Nanobody swaps against a cyanobacterial VapC toxin

The surface covered by the binder was a patch of beta strands bordered by helix ends and short loops. It belonged to a VapC family toxin from a type II toxin-antitoxin system of Cyanophyceae. All structures and effects here were predicted, not measured, and may not reflect real binding.

Target sequence: MNVYVVDTHALAWFIGEDSRLSLQAEKILKGGELGTTQVLVPTLVLAEITHLVQKKRINVGIETVIERIDQSNGFTIIAFDFPILKAMLELPDCWDIHDRIIAATSLYYQAVLITRDNILRSYKNLNTIWD

Starting nanobody: DVQLVESGGGLVQPGGSLRLSCAASGRTFRNLAMGWFRQAPGKEREFVVAIDITGKTYDAVSLEGRFTISRDNAKNTVYLQINSLRPEDTAVYYCASSPKLKIKNYSKESEYDYWGQGTLVTVSS

This is the structural model for those sequences.
Amino acid sequence: MNVYVVDTHALAWFIGEDSRLSLQAEKILKGGELGTTQVLVPTLVLAEITHLVQKKRINVGIETVIERIDQSNGFTIIAFDFPILKAMLELPDCWDIHDRIIAATSLYYQAVLITRDNILRSYKNLNTIWD
Amino acid sequence: DVQLVESGGGLVQPGGSLRLSCAASGRTFRNLAMGWFRQAPGKEREFVVAIDITGKTYDAVSLEGRFTISRDNAKNTVYLQINSLRPEDTAVYYCASSPKLKIKNYSKESEYDYWGQGTLVTVSS
């Protein structure tokens, strides 16, 4: 059974019921709420969602998002800690720092990263899924 | 499949300390929740302590914090530190693992799919 990591845009689009979320990503994330799939949510992703709420890109407060995730059987919140930082240092230093952290989380847990980002999806050593 | 091998059991004096180890192989250890159970002679197996993939721990309240679990993901190993040993701690100690990332009740044996052979701890009376 695969473990997934969700990136910021995928989670934001899931919460906002945004049509930019692929059918496959939506299926996996719905499974996270039901407990039929296992999805890691990096704390960085939640921090970025706070920023999106402040800019009115999502009409749901961060506390509601955190509660929804915390109460879901298939979502697990993962902190950015030193072991993940060490994994991040092995990734290209030209990448956006947020992408490096999220990808490092996926590599550390040997998970499949839910992302539409073409740079991440093209990286040989990173397992990704979108559609 | 996950293979679990416990070690570190033995004979100890009351008031002493002991550290048990559980080496895991076969599956990505970092994705496993890990737990310790024990079975005293003539008793049912009981929950001791568990640790999830984030490092959060779950203790049996009755054991008064004398049992500490930790994990070393680089070595694929989970540890049980037992302090202030008492004769009633005499038991076979079992390491167990679950592929579920989020478990509702860590004390339930049914949540754990893989079990080690056990290691005997004897506390002299």

Numbering runs sequentially along each chain, not by an antibody scheme. Residues belong to the binder unless marked as the target's.

At the start, CDR1 lay against target Y108, Y109 and Q110, and framework N73 hydrogen-bonded to target Y108. I53 in CDR2 rested on target I78 and Y109, while CDR3 reached target V3, Q38, L40 and the stretch from D70 to F75. Each mutant was built on, and compared with, the best design so far.

The first mutant was N31R, in CDR1, where the asparagine had hydrogen-bonded to the target Y109 backbone. With it in place, the nanobody was predicted to bind better, and the swap was kept. The arginine lay against target V3 and Y109 and bonded to the target Q110 backbone. Its longer reach probably outweighed the loss of contact between I53 and target Y109.

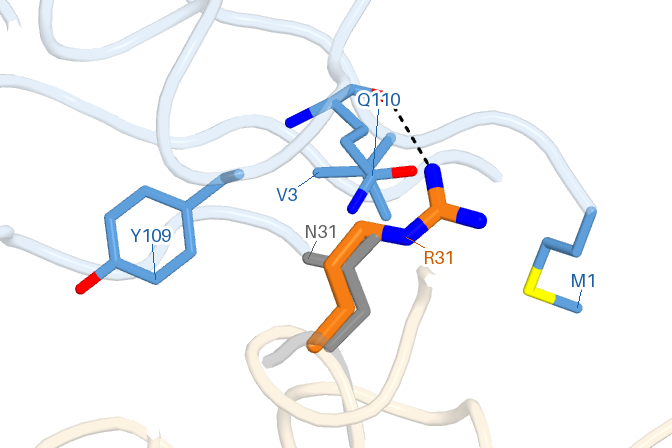
N31R beside target M1, V3, Y109 and Q110, with the old side chain gray, the new one orange and target residues blue. The close-ups each come from a single predicted structure, whose polar contacts are dashed; the text follows the consensus of the predictions, so the two can differ.

Next came R30S, R31T, G55N and D113S. R30 had bonded to the target Y108 backbone and leaned on both tyrosines, R31 had spanned target V3 to Q110, and G55 and D113 had no lasting contacts. These swaps were expected to leave a far weaker binder. No reliable pose emerged, perhaps because both CDR1 arginines were shortened.

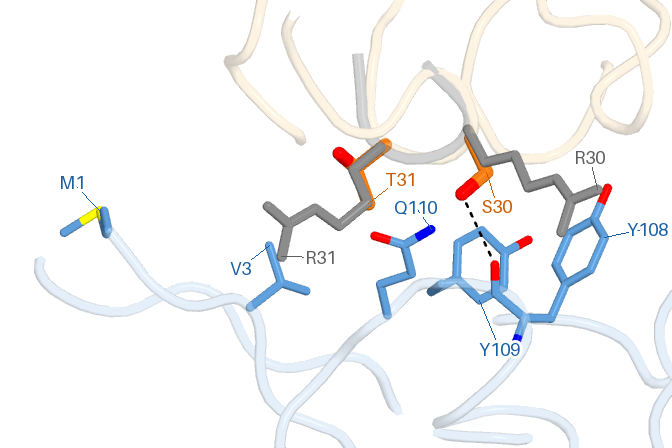
R31T and R30S near target V3, Y108, Y109 and Q110.

R30W changed only the arginine lying on target Y108 and Y109. It was computed to be highly detrimental to binding. The complex had no dependable placement, suggesting that a rigid ring could not stand in for a flexible chain ending in hydrogen-bond donors.

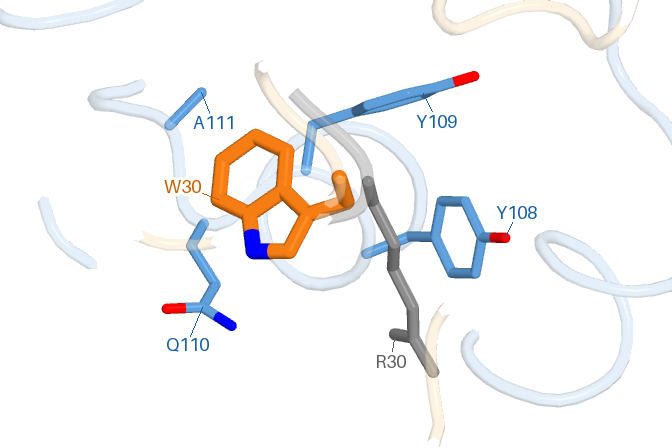
R30W near target Y108, Y109, Q110 and A111.

R30S alone put a small polar residue at the same tyrosine contact. Per the model, it severely impaired recognition. The pose was again uncertain, serine presumably being too short to cover the rings and reach the backbone. This swap was enough to account for the earlier combined loss.

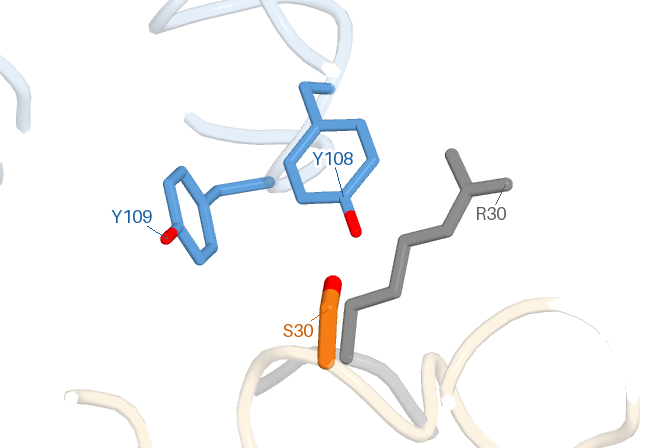
R30S beside target Y108 and Y109.

R27N and P99R changed residues whose backbones had bonded to target Q110 and Q38, respectively. For this pair, predicted binding was higher, and both were carried forward. The backbone bonds survived, and N27 also settled against target Q110, although R30 lost touch with target Y109. The added contact may have helped, but neither swap was tested alone.

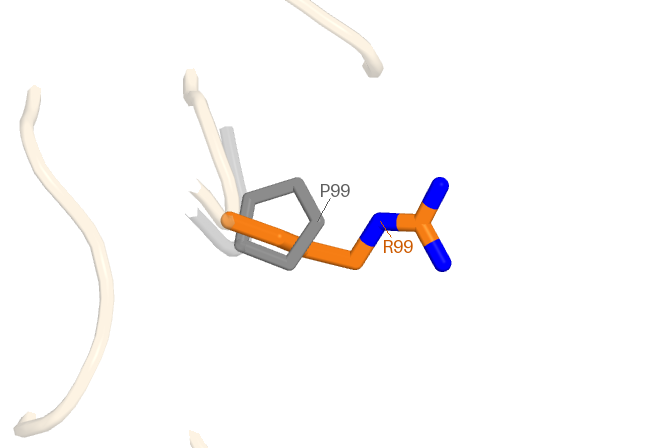
P99R, with no target residue close enough to be drawn.

N27R, R31I and R99N replaced the residues on target Q110, on V3 and Y109, and on Q38, respectively. In this mutant, the modelled interaction was disfavoured. R27 only grazed target M1, I31 kept just target Y109, and N99 had no stable partner. Thinner contact across the patch was the likely cause.

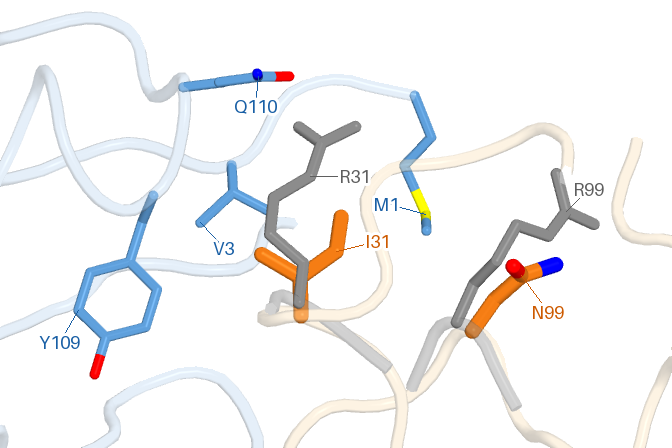
R31I and R99N near target M1, V3, Y109 and Q110.

Another mutant combined T54S, Y58K, L101N and I103P. T54 had brushed target T76 to I78, and Y58 and I103 had no steady partners. L101 had touched target V3, Q38 and L40, with a backbone bond to Q38. With these in place, the nanobody was predicted to bind better, and all four were kept. N101 retained only target Q38, while the other new residues engaged no more than before. However, I53 gained target L40 and T76, and K104 met target N73, so the loops may have seated better.

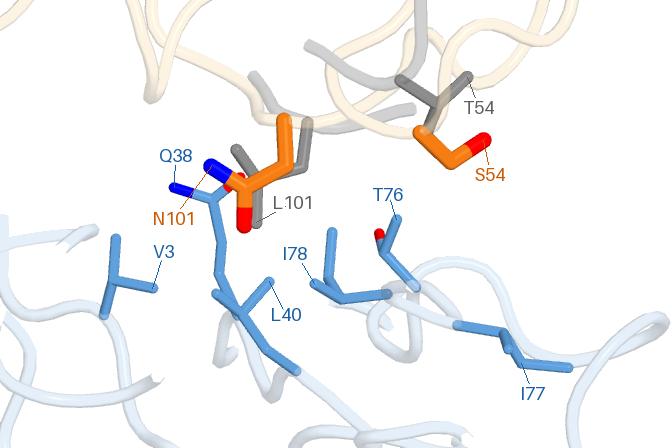
L101N and T54S near target V3, Q38, L40, T76, I77 and I78.

N101Y enlarged the CDR3 residue resting on target Q38. Swapping it in was expected to give a much weaker binder. No convincing pose was found. Since leucine and asparagine had both fitted, the ring was probably too bulky.

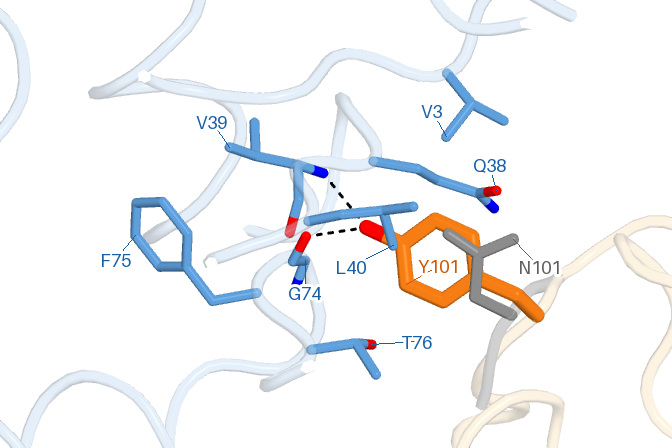
N101Y among target Q38, L40, G74 and T76.

R30K, S54R and K104S altered the tyrosine contact, a light touch on target T76 to I78, and the contact with target N73. The set was computed to be strongly detrimental. K30 still lay on the tyrosines but lacked the backbone bond, and S104 scarcely reached target N73. I53 lost target L40 and Y109, and N101 eased off target Q38. Gains by R54, N27 and R99 on target T76, Q110 and M1 apparently did not compensate, and positive charge at 30 seemed insufficient.

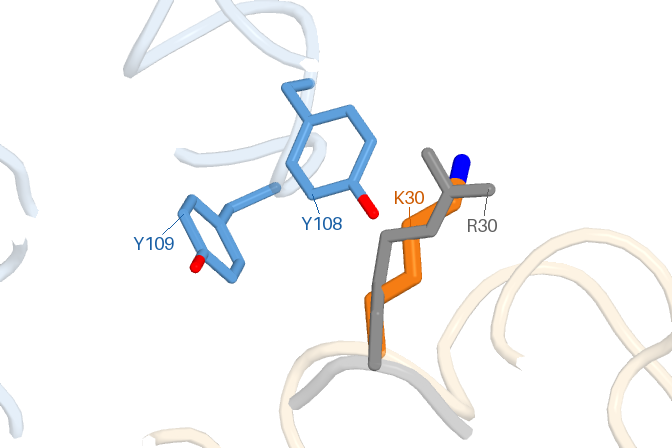
R30K beside target Y108 and Y109.

N27R, R31T and S54T changed the residues bonded to target Q110 and the serine skimming target T76 to I78. Per the model, they impaired recognition. T31 kept target V3 and Y109 and T54 stayed peripheral, but both bonds to target Q110 vanished. I53 also lost target L40 and Y109, and K102 its bond to target S72, suggesting a general loosening.

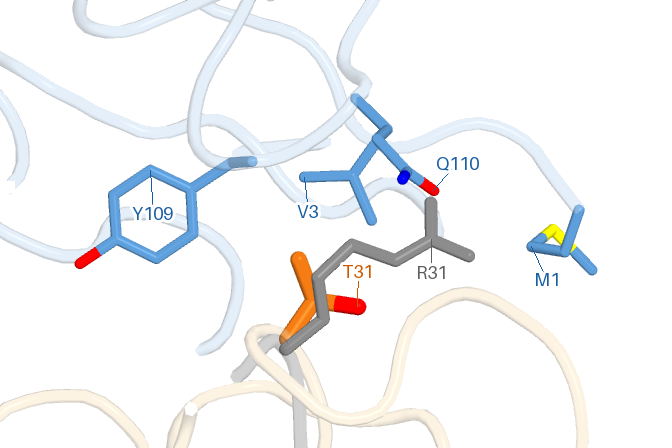
R31T near target M1, V3, Y109 and Q110.

R30M, R31Q, N101L and K104S replaced both CDR1 arginines at the target tyrosines and the contacts with target Q38 and N73. Predicted binding was far lower. Q31 touched target V3 and bonded to the target Y109 backbone, and L101 regained target V3 and L40. But M30 covered the tyrosines without a hydrogen bond, S104 drew back, and I53 lost target L40 and Y109. Greasy contact at 30 apparently was not enough, though the blame could not be separated.

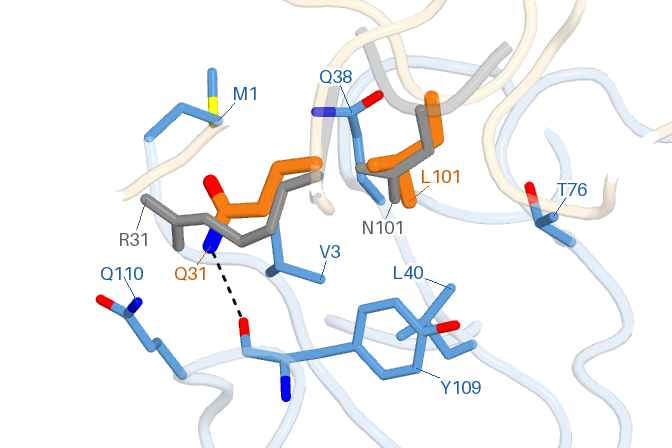
N101L and R31Q near target V3, Q38, L40, Y109 and Q110.

N27S shortened a residue whose backbone had bonded to target Q110. The modelled interaction was essentially unaffected, and N27 stayed. Serine made only glancing contact there, so that bond seemed dispensable.

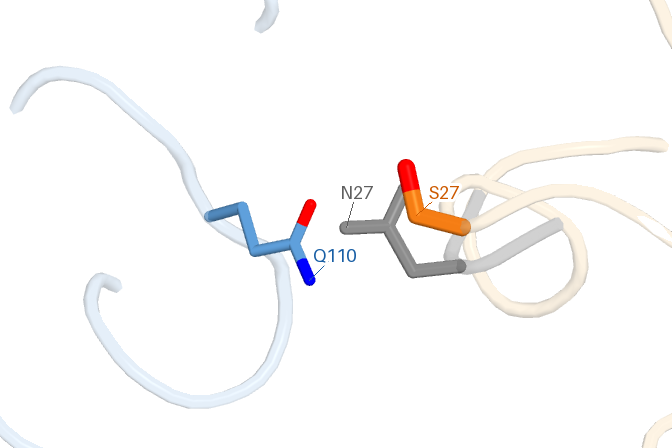
N27S beside target Q110.

N27I, R30Y and R99H changed the contacts with target Q110, the target tyrosines and, faintly, target Q38. With them, the nanobody was predicted to bind far worse. I27 disengaged, H99 brushed target M1 and Q38, and R31 gained a bond to the target M1 backbone. Y30 lay on target Y109 and bonded to target Q110, but it left target Y108, plausibly the costliest change.

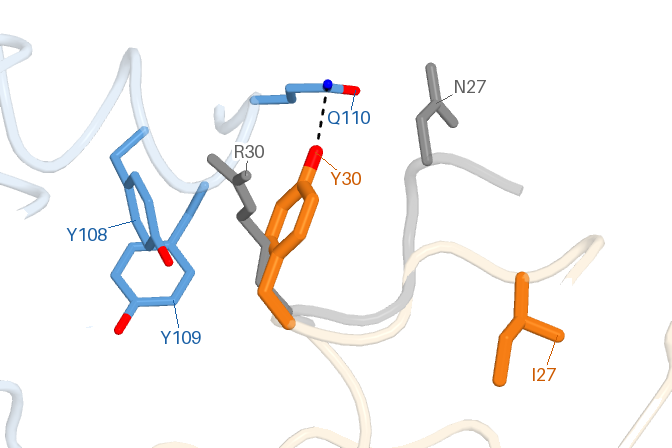
R30Y and N27I near target Y108, Y109 and Q110.

N27T, R31K, I53E and S54Y followed. N27 and R31 had bonded to target Q110, I53 had nestled among target L40, T76, I78 and Y109, and S54 had sat at the rim. The swaps were expected to leave a far weaker binder. The pose was unresolved. Burying glutamate in a largely hydrophobic patch was a reasonable suspect, though not an isolated one.

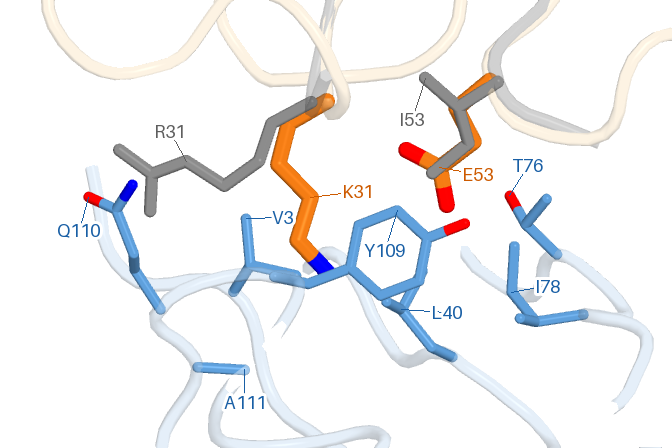
R31K and I53E, laid onto the earlier design's pose, near target V3, L40, T76, I78 and Y109.

R30I, N101Q and K104N replaced the residues on the target tyrosines, Q38 and N73. They were computed to be very detrimental. Yet Q101 added bonds to target T76 and the target V39 and G74 backbones, and N104 bonded to target N73. I30 lost target Y108 and I53 lost target T76, which seemingly mattered more than the richer CDR3 network.

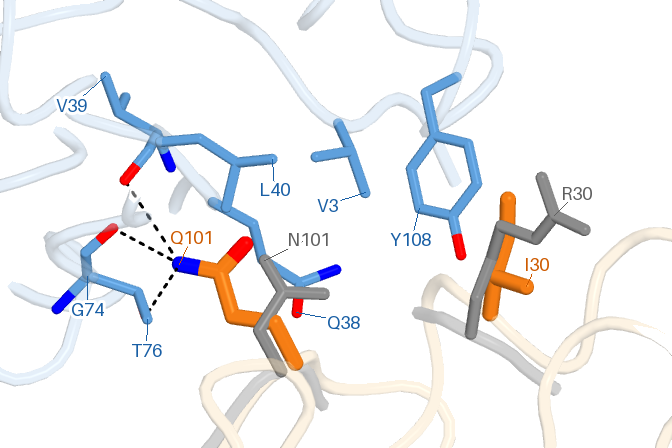
N101Q and R30I near target Q38, V39, G74, T76 and Y108.

R31T, S54V, N101K and K102Q changed the contacts around target Y109, T76 and Q38, along with a lysine bonded to the target S72 and F75 backbones. Per the model, recognition was badly impaired. With no trustworthy pose, the cause remained open, though removing a charged donor from those carbonyls could have contributed.

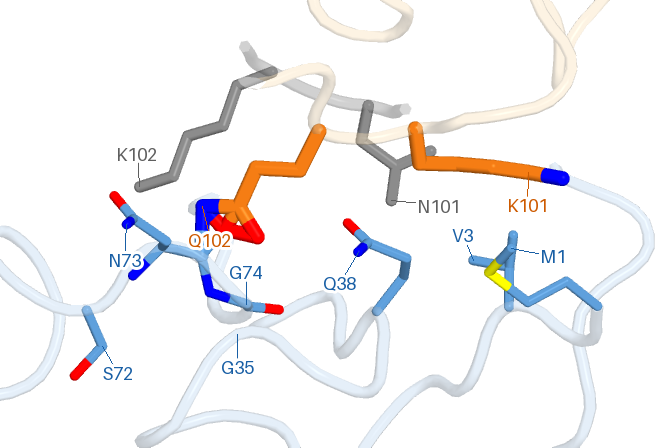
K102Q and N101K near target Q38, S72, N73 and G74.

N27Y, R31Q and K100R replaced the residues bonded to target Q110 and a lysine that had only grazed target Q38. Predicted binding was higher, and all three were kept. Y27 brushed target Q110, while Q31 touched target V3 and bonded to the target Y109 and Q110 backbones. R100 reached the target G35 and N73 backbones. Amide and guanidinium groups suit exposed backbone, which may explain the shared gain.

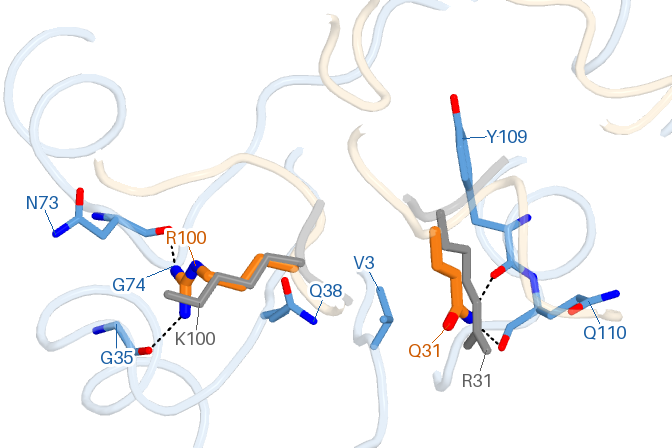
R31Q and K100R near target V3, G35, N73, Y109 and Q110.

R30I, S54D and R100K changed the tyrosine contact, the serine near target T76 to I78, and the link to target G35 and N73. The modelled interaction was strongly disfavoured. No credible pose remained, possibly because both arginines' backbone bonds were given up together.

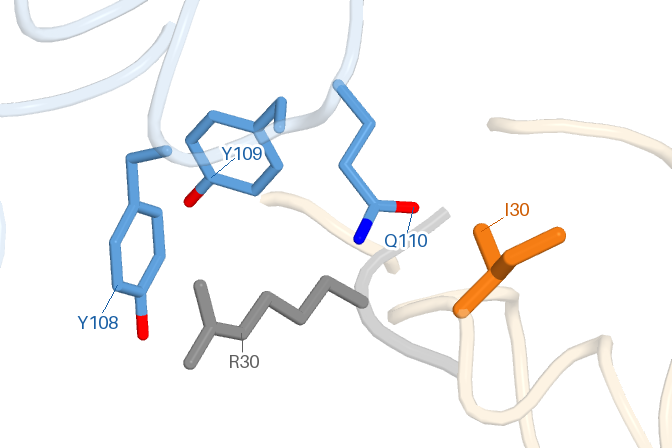
R30I, laid onto the earlier design's pose, near target Y108, Y109 and Q110.

The best design overall was the mutant that introduced N27Y, R31Q and K100R. It also carried T54S, Y58K, P99R, L101N and I103P, and was predicted to bind far better than the start, with a confidently modelled interface.

Final nanobody: DVQLVESGGGLVQPGGSLRLSCAASGYTFRQLAMGWFRQAPGKEREFVVAIDISGKTKDAVSLEGRFTISRDNAKNTVYLQINSLRPEDTAVYYCASSRRNKPKNYSKESEYDYWGQGTLVTVSS

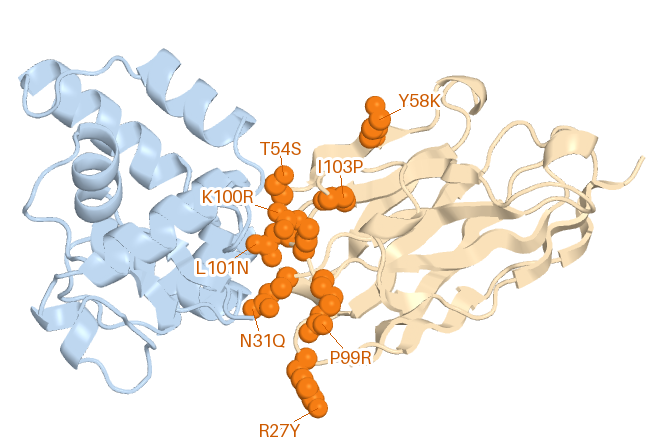
The whole final complex, with the target pale blue, the binder pale orange and side chains that differ from the start as orange spheres.

The predictions favored a binder that offered hydrogen bonds to the target's exposed backbone on both sides of a hydrophobic patch. Arginine at 30, on target Y108 and Y109, had the clearest support, since every mutant replacing it fared far worse. Position 31 suited a long polar side chain, glutamine or arginine, reaching target V3 and the Q110 backbone. The best design kept hydrophobic I53 on target L40, T76, I78 and Y109, and framework N73 bonded to target Y108.

In CDR3, the predictions favored backbone bonds from 99 and 101 to target Q38, a modest side chain such as asparagine at 101, and long basic donors, R100 and K102, for the backbones of target G35, S72, N73 and F75. K104 rested on target N73, and position 27 tolerated variety. They argued against replacing R30 or putting tyrosine at 101 and, on the weaker evidence of combined swaps, against threonine or isoleucine at 31, an acid at 53 and the loss of K102.